# A minibinder against the iron-sulfur flavoprotein AF_1519

The starting design was an 88-residue helical binder, set against the archaeal iron-sulfur flavoprotein AF_1519 with helices 3 and 4 and the loop between them.

Target sequence: MIVGISGSPRRKATEFVLGEALKMLEERGFETKFFTVRGKKISPCQHCDYCLKHKECRIKDDMFELYEMLKDAKGIVMATPVYNGGVSAQIKAVMDRCRALVAADYDFFRGKVGMAIAVGGDRIGGQELAIQQILTFYILNGVIPVSGGSFGANIGATFWSRDTLEGVKEDEEGFRSLRKTVKRFAEMLEKMEGV

Starting binder: GRRRAIRLVRRLLRAIRRARRRGDVPAMERVALAIIALEGTDMARNASKVYERFRQAQAAGDDPDYSADRFARALLRVLRTSLRKLLQ

Predicted structure:
Amino acid sequence: MIVGISGSPRRKATEFVLGEALKMLEERGFETKFFTVRGKKISPCQHCDYCLKHKECRIKDDMFELYEMLKDAKGIVMATPVYNGGVSAQIKAVMDRCRALVAADYDFFRGKVGMAIAVGGDRIGGQELAIQQILTFYILNGVIPVSGGSFGANIGATFWSRDTLEGVKEDEEGFRSLRKTVKRFAEMLEKMEGV
Amino acid sequence: GRRRAIRLVRRLLRAIRRARRRGDVPAMERVALAIIALEGTDMARNASKVYERFRQAQAAGDDPDYSADRFARALLRVLRTSLRKLLQ
Repeated sequence: MIVGISGSPRRKATEFVLGEALKMLEERGFETKFFTVRGKKISPCQHCDYCLKHKECRIKDDMFELYEMLKDAKGIVMATPVYNGGVSAQIKAVMDRCRALVAADYDFFRGKVGMAIAVGGDRIGGQELAIQQILTFYILNGVIPVSGGSFGANIGATFWSRDTLEGVKEDEEGFRSLRKTVKRFAEMLEKMEGV
Repeated sequence: GRRRAIRLVRRLLRAIRRARRRGDVPAMERVALAIIALEGTDMARNASKVYERFRQAQAAGDDPDYSADRFARALLRVLRTSLRKLLQ
């Protein structure tokens, strides 16, 4: 099962391209779940250490919906808008709240496969900076990071939206990077099924 | 019952493996339609998405991103996921 996570507070470009990624994966026979931070209450981690003792987070908010999805996930597709040269605050809160999962099971993320999507308003708008933050989260937690690689995808799927849904739909190079990234992500998931 | 479902899924798995080995596209399509006929199941919904994509690839004539082999592998994945859930 694959979990797609949108870090956008809006129902526009980021949720759209994440939806396209999940559709491509469903067409390959993967089961998918969609999680969005939009309209959800996800408080930042307070570093209270409750999860180290009790093996769960004490902040009982909408992050618990995502905790349940992640338990069954073999793959993660994380998508973010580029906000001030990085990921959104909303997806950063999600990342920080994952501490509780690792506190409960040190190896919780190990062996999962991860890919990253970033949507920027400018053509060279910090998309790879946001992707690097996502890849750092993957590496730190033992998720196997995957990208589409050289000649069009590099370290992840990057989009130029011009701050509109229509602009992102016209981004042919963005969709090329997404197709290449999804292909390698799906292939890695297939290899891990044999392990 | 649950045992009958397991036997059906195993039969379909054998059929799609054989079809894939032989490159037998009509047999792959028959397996897809057999899964889809199990209306109301996750397996049927997932197989529908796989088969719709394959039909689009065939209509395009030459789609390097969605071959008959990928179609067969996708059907295998749908069936393996269902079998795993049935055996839990």

Binder helix 3 and the loop faced the target's E26 and E27, near the end of a helix. Binder helix 4 crossed target residues R28 to E31 and reached E190 and E193 on another helix. All structures and rankings here came from computer predictions of the interface, and none was measured. Each mutant was compared with the parent, meaning the best design up to that point.

## Helix 4 and the loop before it

S82F replaced a helix 4 serine that had no steady contact with the target. The mutant ranked about level with the parent and was not kept. The phenylalanine found no lasting partner either, so its added surface probably went unused. Binder R70 stopped packing against target R28, at no apparent cost.

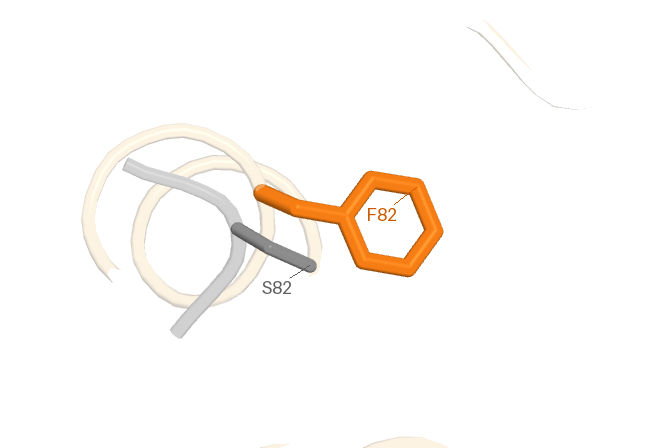
S82F, with no target residue near enough to draw; in the close-ups, old side chains are gray, new ones orange and target residues blue. Each close-up shows one of several predicted models, with close polar atoms joined by dashes; the discussion ignores those that don't recur across predictions.

A74Y put a large ring where a helix 4 alanine had rested against target R28. It ranked far worse, and no reliable binding pose was predicted. The ring may have been hard to accommodate among the side chains surrounding it in this parent.

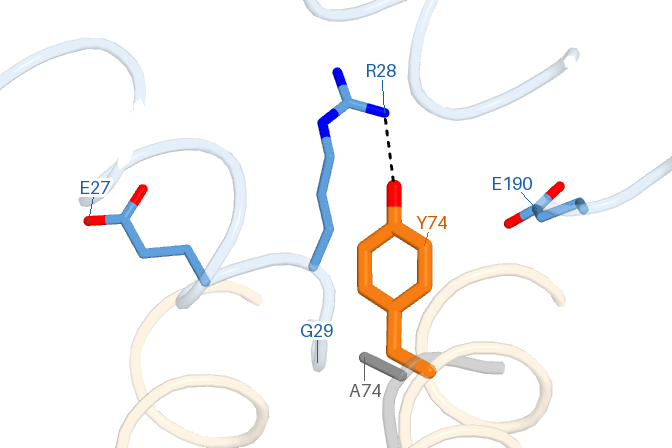
A74Y with target E27, R28, G29 and E190.

Y66N changed the loop tyrosine that lay against target E27 and hydrogen-bonded to its backbone. The ranking became far worse, with the binder's placement left uncertain. Asparagine can form hydrogen bonds too, but it likely lacked the reach and broad packing surface of tyrosine.

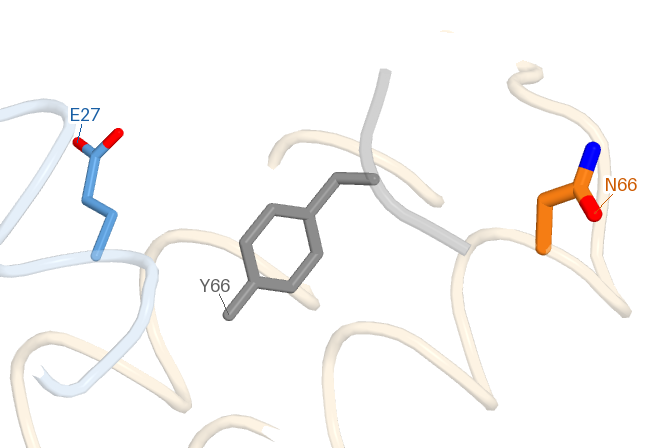
Y66N, laid onto the parent's pose, with target E27.

## Helix 3 and its neighbors around target E26 to R28

K49N removed a helix 3 lysine that packed against target E26 and formed a salt bridge with it. This mutant ranked worse. The asparagine only grazed E26 and E27, suggesting that a short, neutral side chain was a poor substitute for a long, positive one here.

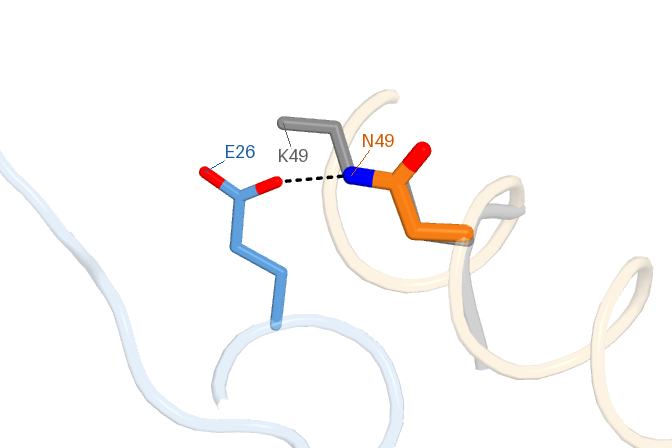
K49N with target E26.

R53K+A74Q altered both the helix 3 arginine, which packed and paired with target E27, and the alanine against target R28. Together they ranked far worse. The prediction gave no dependable pose, and this mutant alone could not show which replacement was responsible.

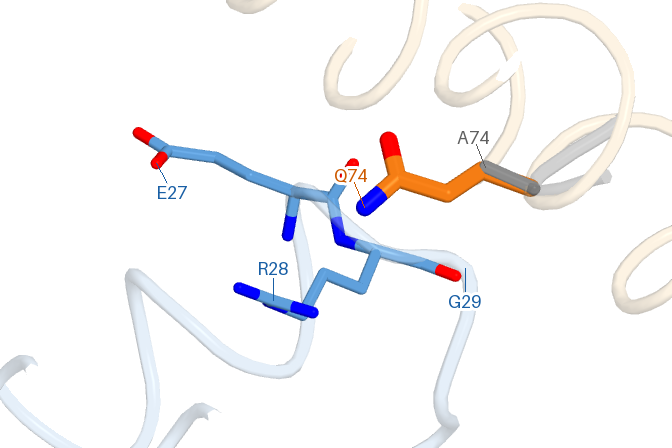
A74Q, laid onto the parent's pose, with target E27, R28 and G29.

R53K was then tried by itself, at the same contact with target E27. It too ranked far worse and lacked a convincing pose, so the previous result needed no contribution from A74Q. Since the charge was preserved, arginine's longer reach or its flat guanidinium group, with several hydrogen-bond donors, probably mattered.

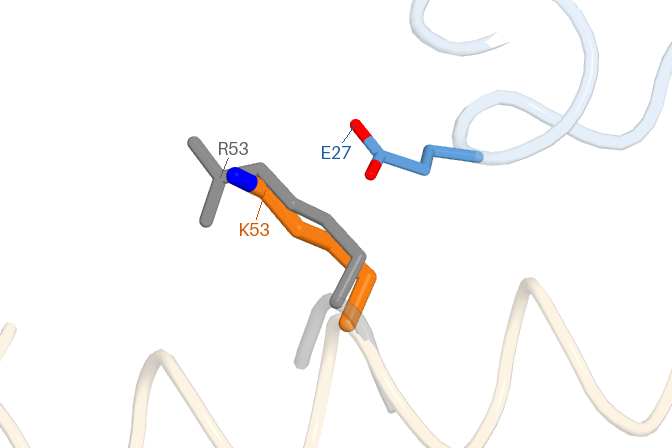
R53K with target E27.

R73K+A74Y combined a change to the helix 4 arginine paired with target E190 and the tyrosine replacement of the alanine against target R28. The pair ranked better and became the parent. K73 kept the salt bridge to E190, and Y74 packed against R28. Elsewhere on the binder, N46 settled against target G29 and D65 gained a salt bridge to R28, while R70 no longer packed on R28.

A74Y alone had ranked far worse, so its effect depended on its neighbor. Perhaps the slimmer lysine let the ring and nearby side chains rearrange. R73K was never tested alone, however, so the gain could only be assigned to the pair.

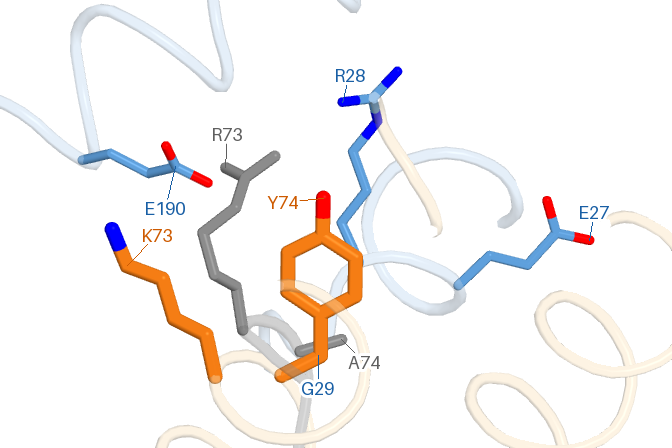
R73K+A74Y with target E27, R28, G29 and E190.

R53Y+D65K replaced the arginine lying against target E27 and the loop aspartate that now bridged target R28 and K183. This combination ranked far worse, and the binder had no well-defined placement. Either change could have done it: tyrosine removed a positive charge beside a glutamate, while lysine introduced one beside basic residues.

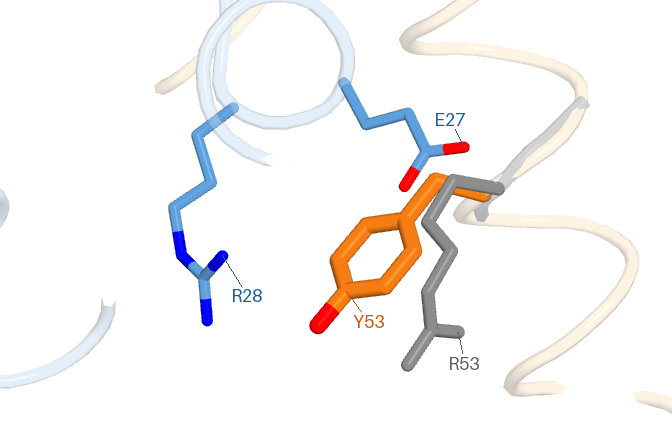
R53Y with target E27 and R28.

V50T made a helix 3 valine, packed against target E27, more polar while barely changing its shape. Small as it was, the replacement ranked far worse. No trustworthy pose emerged. A plausible reading was that this spot needed a nonpolar surface against the glutamate's carbon atoms, and a hydroxyl was costly to bury.

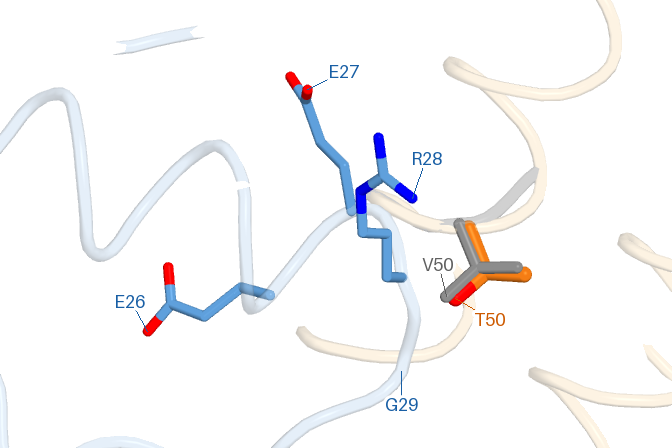
V50T, laid onto the parent's pose, with target E26, E27, R28 and G29.

## Salt bridges and packing along helix 4 and the loop

R70Y+K85R changed two basic residues on helix 4, the first paired with target E190 and the second with target E31. The result ranked far worse, without a settled pose. Losing the charge at 70 was the more drastic chemical change, but R53K had shown that swapping arginine and lysine could also be costly, so neither could be singled out.

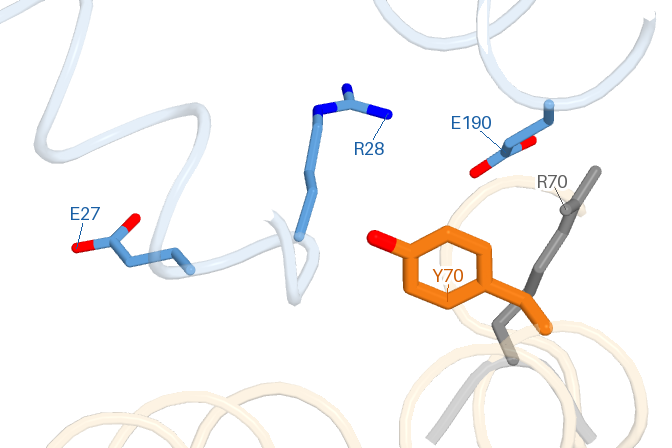
R70Y with target E27, R28 and E190.

R53K+D65V returned to the arginine against target E27 and the aspartate bridging target R28 and K183. It ranked far worse than the parent. K53 still packed against E27, but V65 made no lasting contact. The lost salt bridges may have contributed, although R53K had been damaging by itself in the starting design.

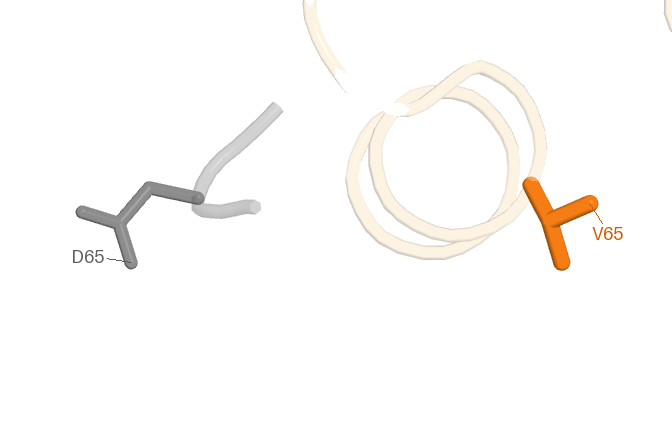
D65V, with the parent binder laid onto the mutant's pose and no target residue near enough to draw.

Y74H put a smaller, more polar ring in place of the tyrosine on target R28. The mutant ranked far worse and could not be placed with confidence. In this parent, tyrosine's broader face may have suited the arginine better. Size alone was not the explanation, since alanine had supported a pose in the starting design.

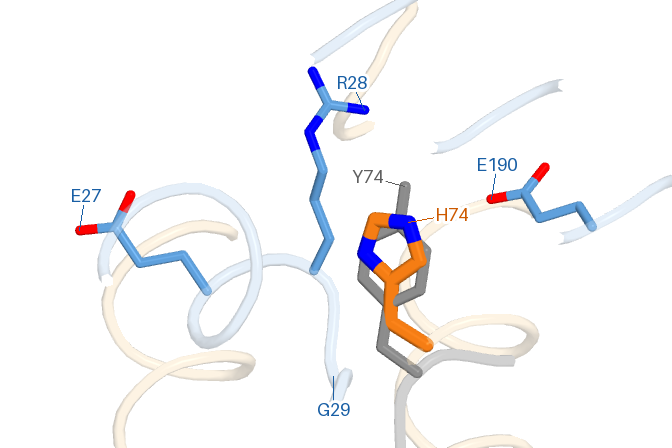
Y74H with target E27, R28, G29 and E190.

## The target's G29 loop and the charges on either side

N46D+Y74W changed the tyrosine on target R28 along with a helix 3 asparagine that touched target G29 and hydrogen-bonded to its backbone. The ranking was far worse, with no reliable pose. Aspartate would have brought negative charge near target E26 and E31, and tryptophan may have been too bulky, but the two effects could not be separated.

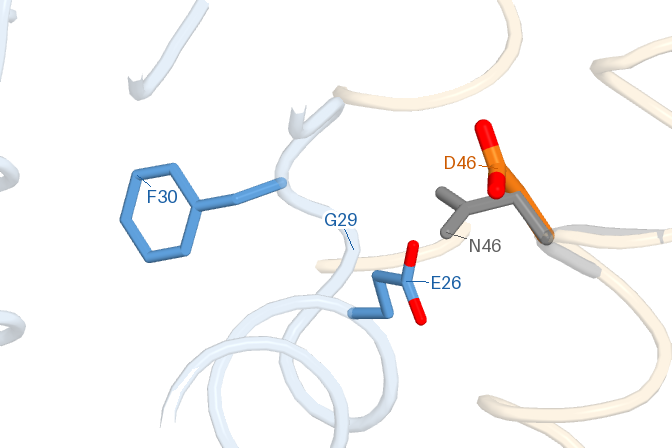
N46D, laid onto the parent's pose, with target E26, G29 and F30.

N46L replaced that same asparagine at target G29 with a nonpolar residue of similar size. It ranked better and was carried forward. The leucine packed against target E26, F30 and E31, and binder R45 gained a salt bridge to E26. Wider packing apparently outweighed the lost hydrogen bond. Even a charged patch offers carbon atoms in its backbone and side chains for a leucine to cover.

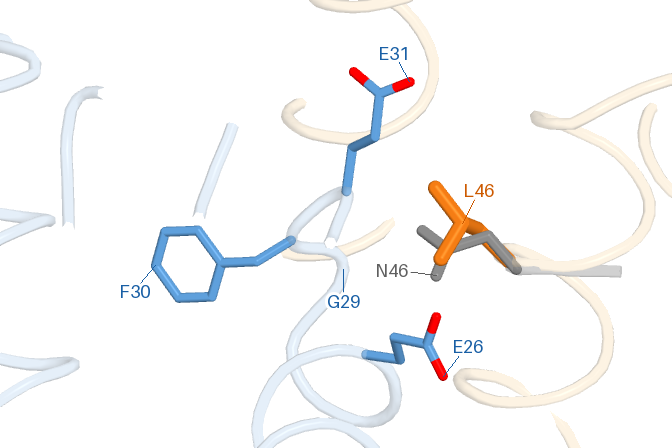
N46L with target E26, G29, F30 and E31.

D65K+Y74E reversed the charge of the aspartate that paired with target R28 and K183 and lay near E187, and made the tyrosine on R28 acidic. This mutant ranked far worse, and its pose was uncertain. Glutamate might in principle have paired with R28, but it gave up the ring's packing, while K65 would have faced like charges. Either could have been at fault.

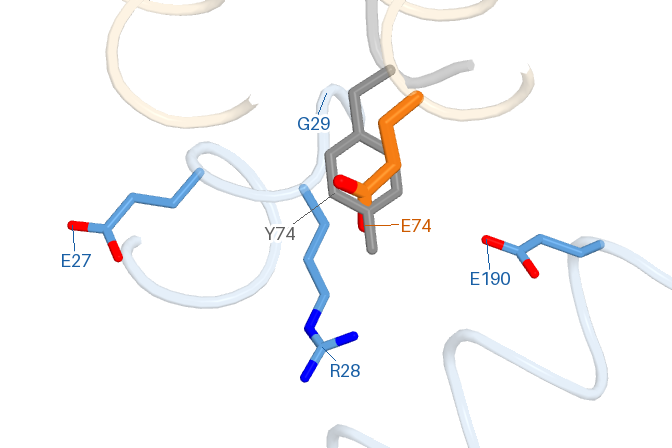
Y74E with target E27, R28, G29 and E190.

R77E reversed the charge of a well-connected helix 4 residue. The arginine had hydrogen-bonded to the backbone of target R28, packed against G29, F30 and E190, and formed salt bridges with E190 and E193. The replacement ranked far worse. E77 still touched F30 but sat near the like charge of E193. Binder D65 lost its bridge to R28, and binder R84 paired with E193 while approaching target K74. Repulsion and the loss of the arginine's network likely explained the drop.

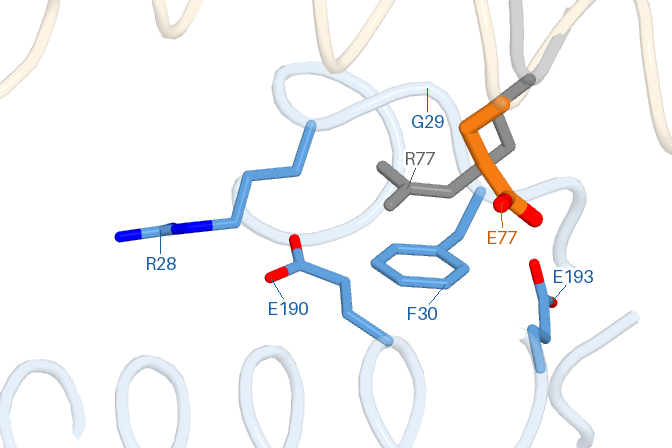
R77E with target R28, G29, F30, E190 and E193.

K49E made the lysine that packed and paired with target E26 acidic. It ranked worse. The glutamate packed against E26 and E27 and found a salt bridge to target K23, which apparently did not offset having like charges so close. Together with K49N, this pointed to a preference for positive charge at 49.

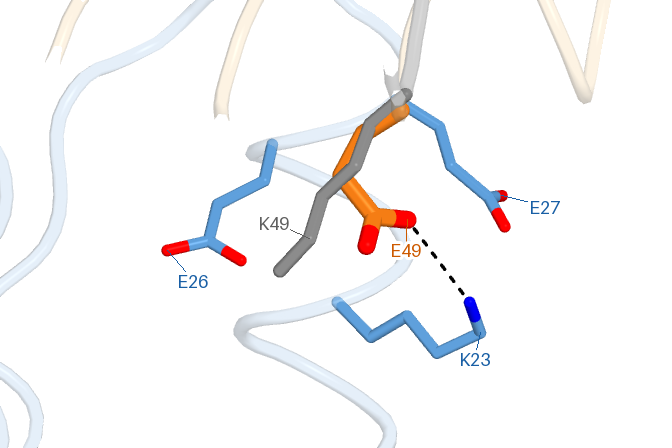
K49E with target K23, E26 and E27.

K73V exchanged the helix 4 lysine paired with target E190 for a small nonpolar residue. The mutant ranked better and became the parent. V73 only brushed target E190 and V195, while binder Y66 gained packing against R28. The salt bridge may have been dispensable because binder R70 and R77 also paired with E190. A shorter side chain may have eased crowding, though valine's own contacts did not explain the gain.

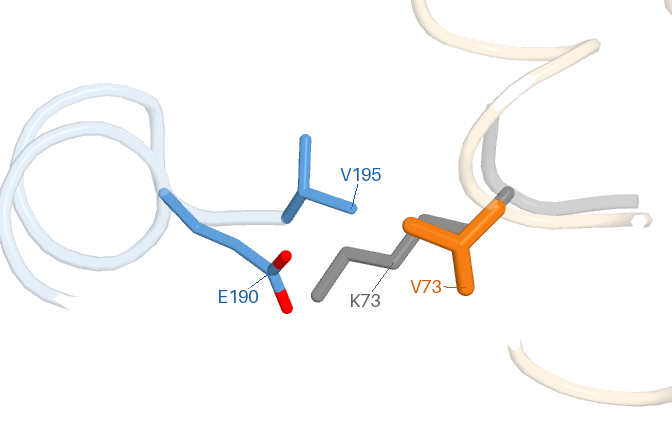
K73V with target E190 and V195.

## What the target wants from a binder

The best design was this K73V mutant, which carried N46L+R73V+A74Y relative to the start. It ranked far better than the starting design and had a confidently predicted interface.

Final binder: GRRRAIRLVRRLLRAIRRARRRGDVPAMERVALAIIALEGTDMARLASKVYERFRQAQAAGDDPDYSADRFAVYLLRVLRTSLRKLLQ

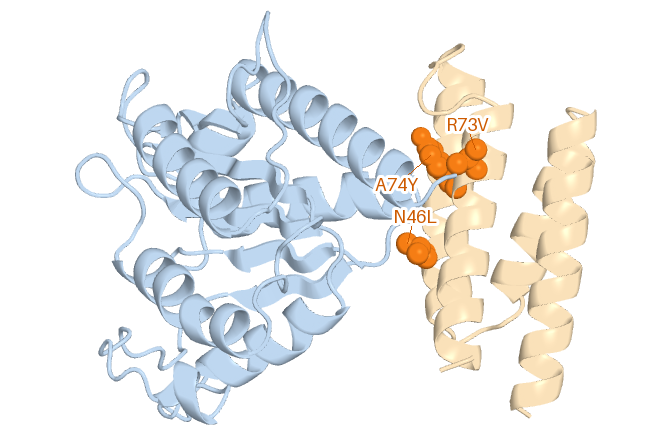
The final complex, with the target pale blue, the binder pale orange and the side chains that differ from the start as orange spheres.

The predictions favored a binder that covered target E26 to F30 and matched the charges around that stretch. On the binder, that meant arginine at 77 for the R28 backbone, E190 and E193, arginine rather than lysine at 53 for E27, and lysine at 49 for E26. For packing, they favored leucine at 46, valine at 50 and tyrosine at 66. Tyrosine at 74 did well against R28 when 73 was lysine or, better still, valine.

Binder D65, R70 and K85 made complementary salt bridges in the final model, but were only changed alongside other residues, so the case for each was weaker. The predictions argued against acidic residues at 49 or 77, threonine at 50, asparagine at 66, histidine at 74, and Y74 beside R73. Added bulk at 82, away from the target, brought no predicted benefit.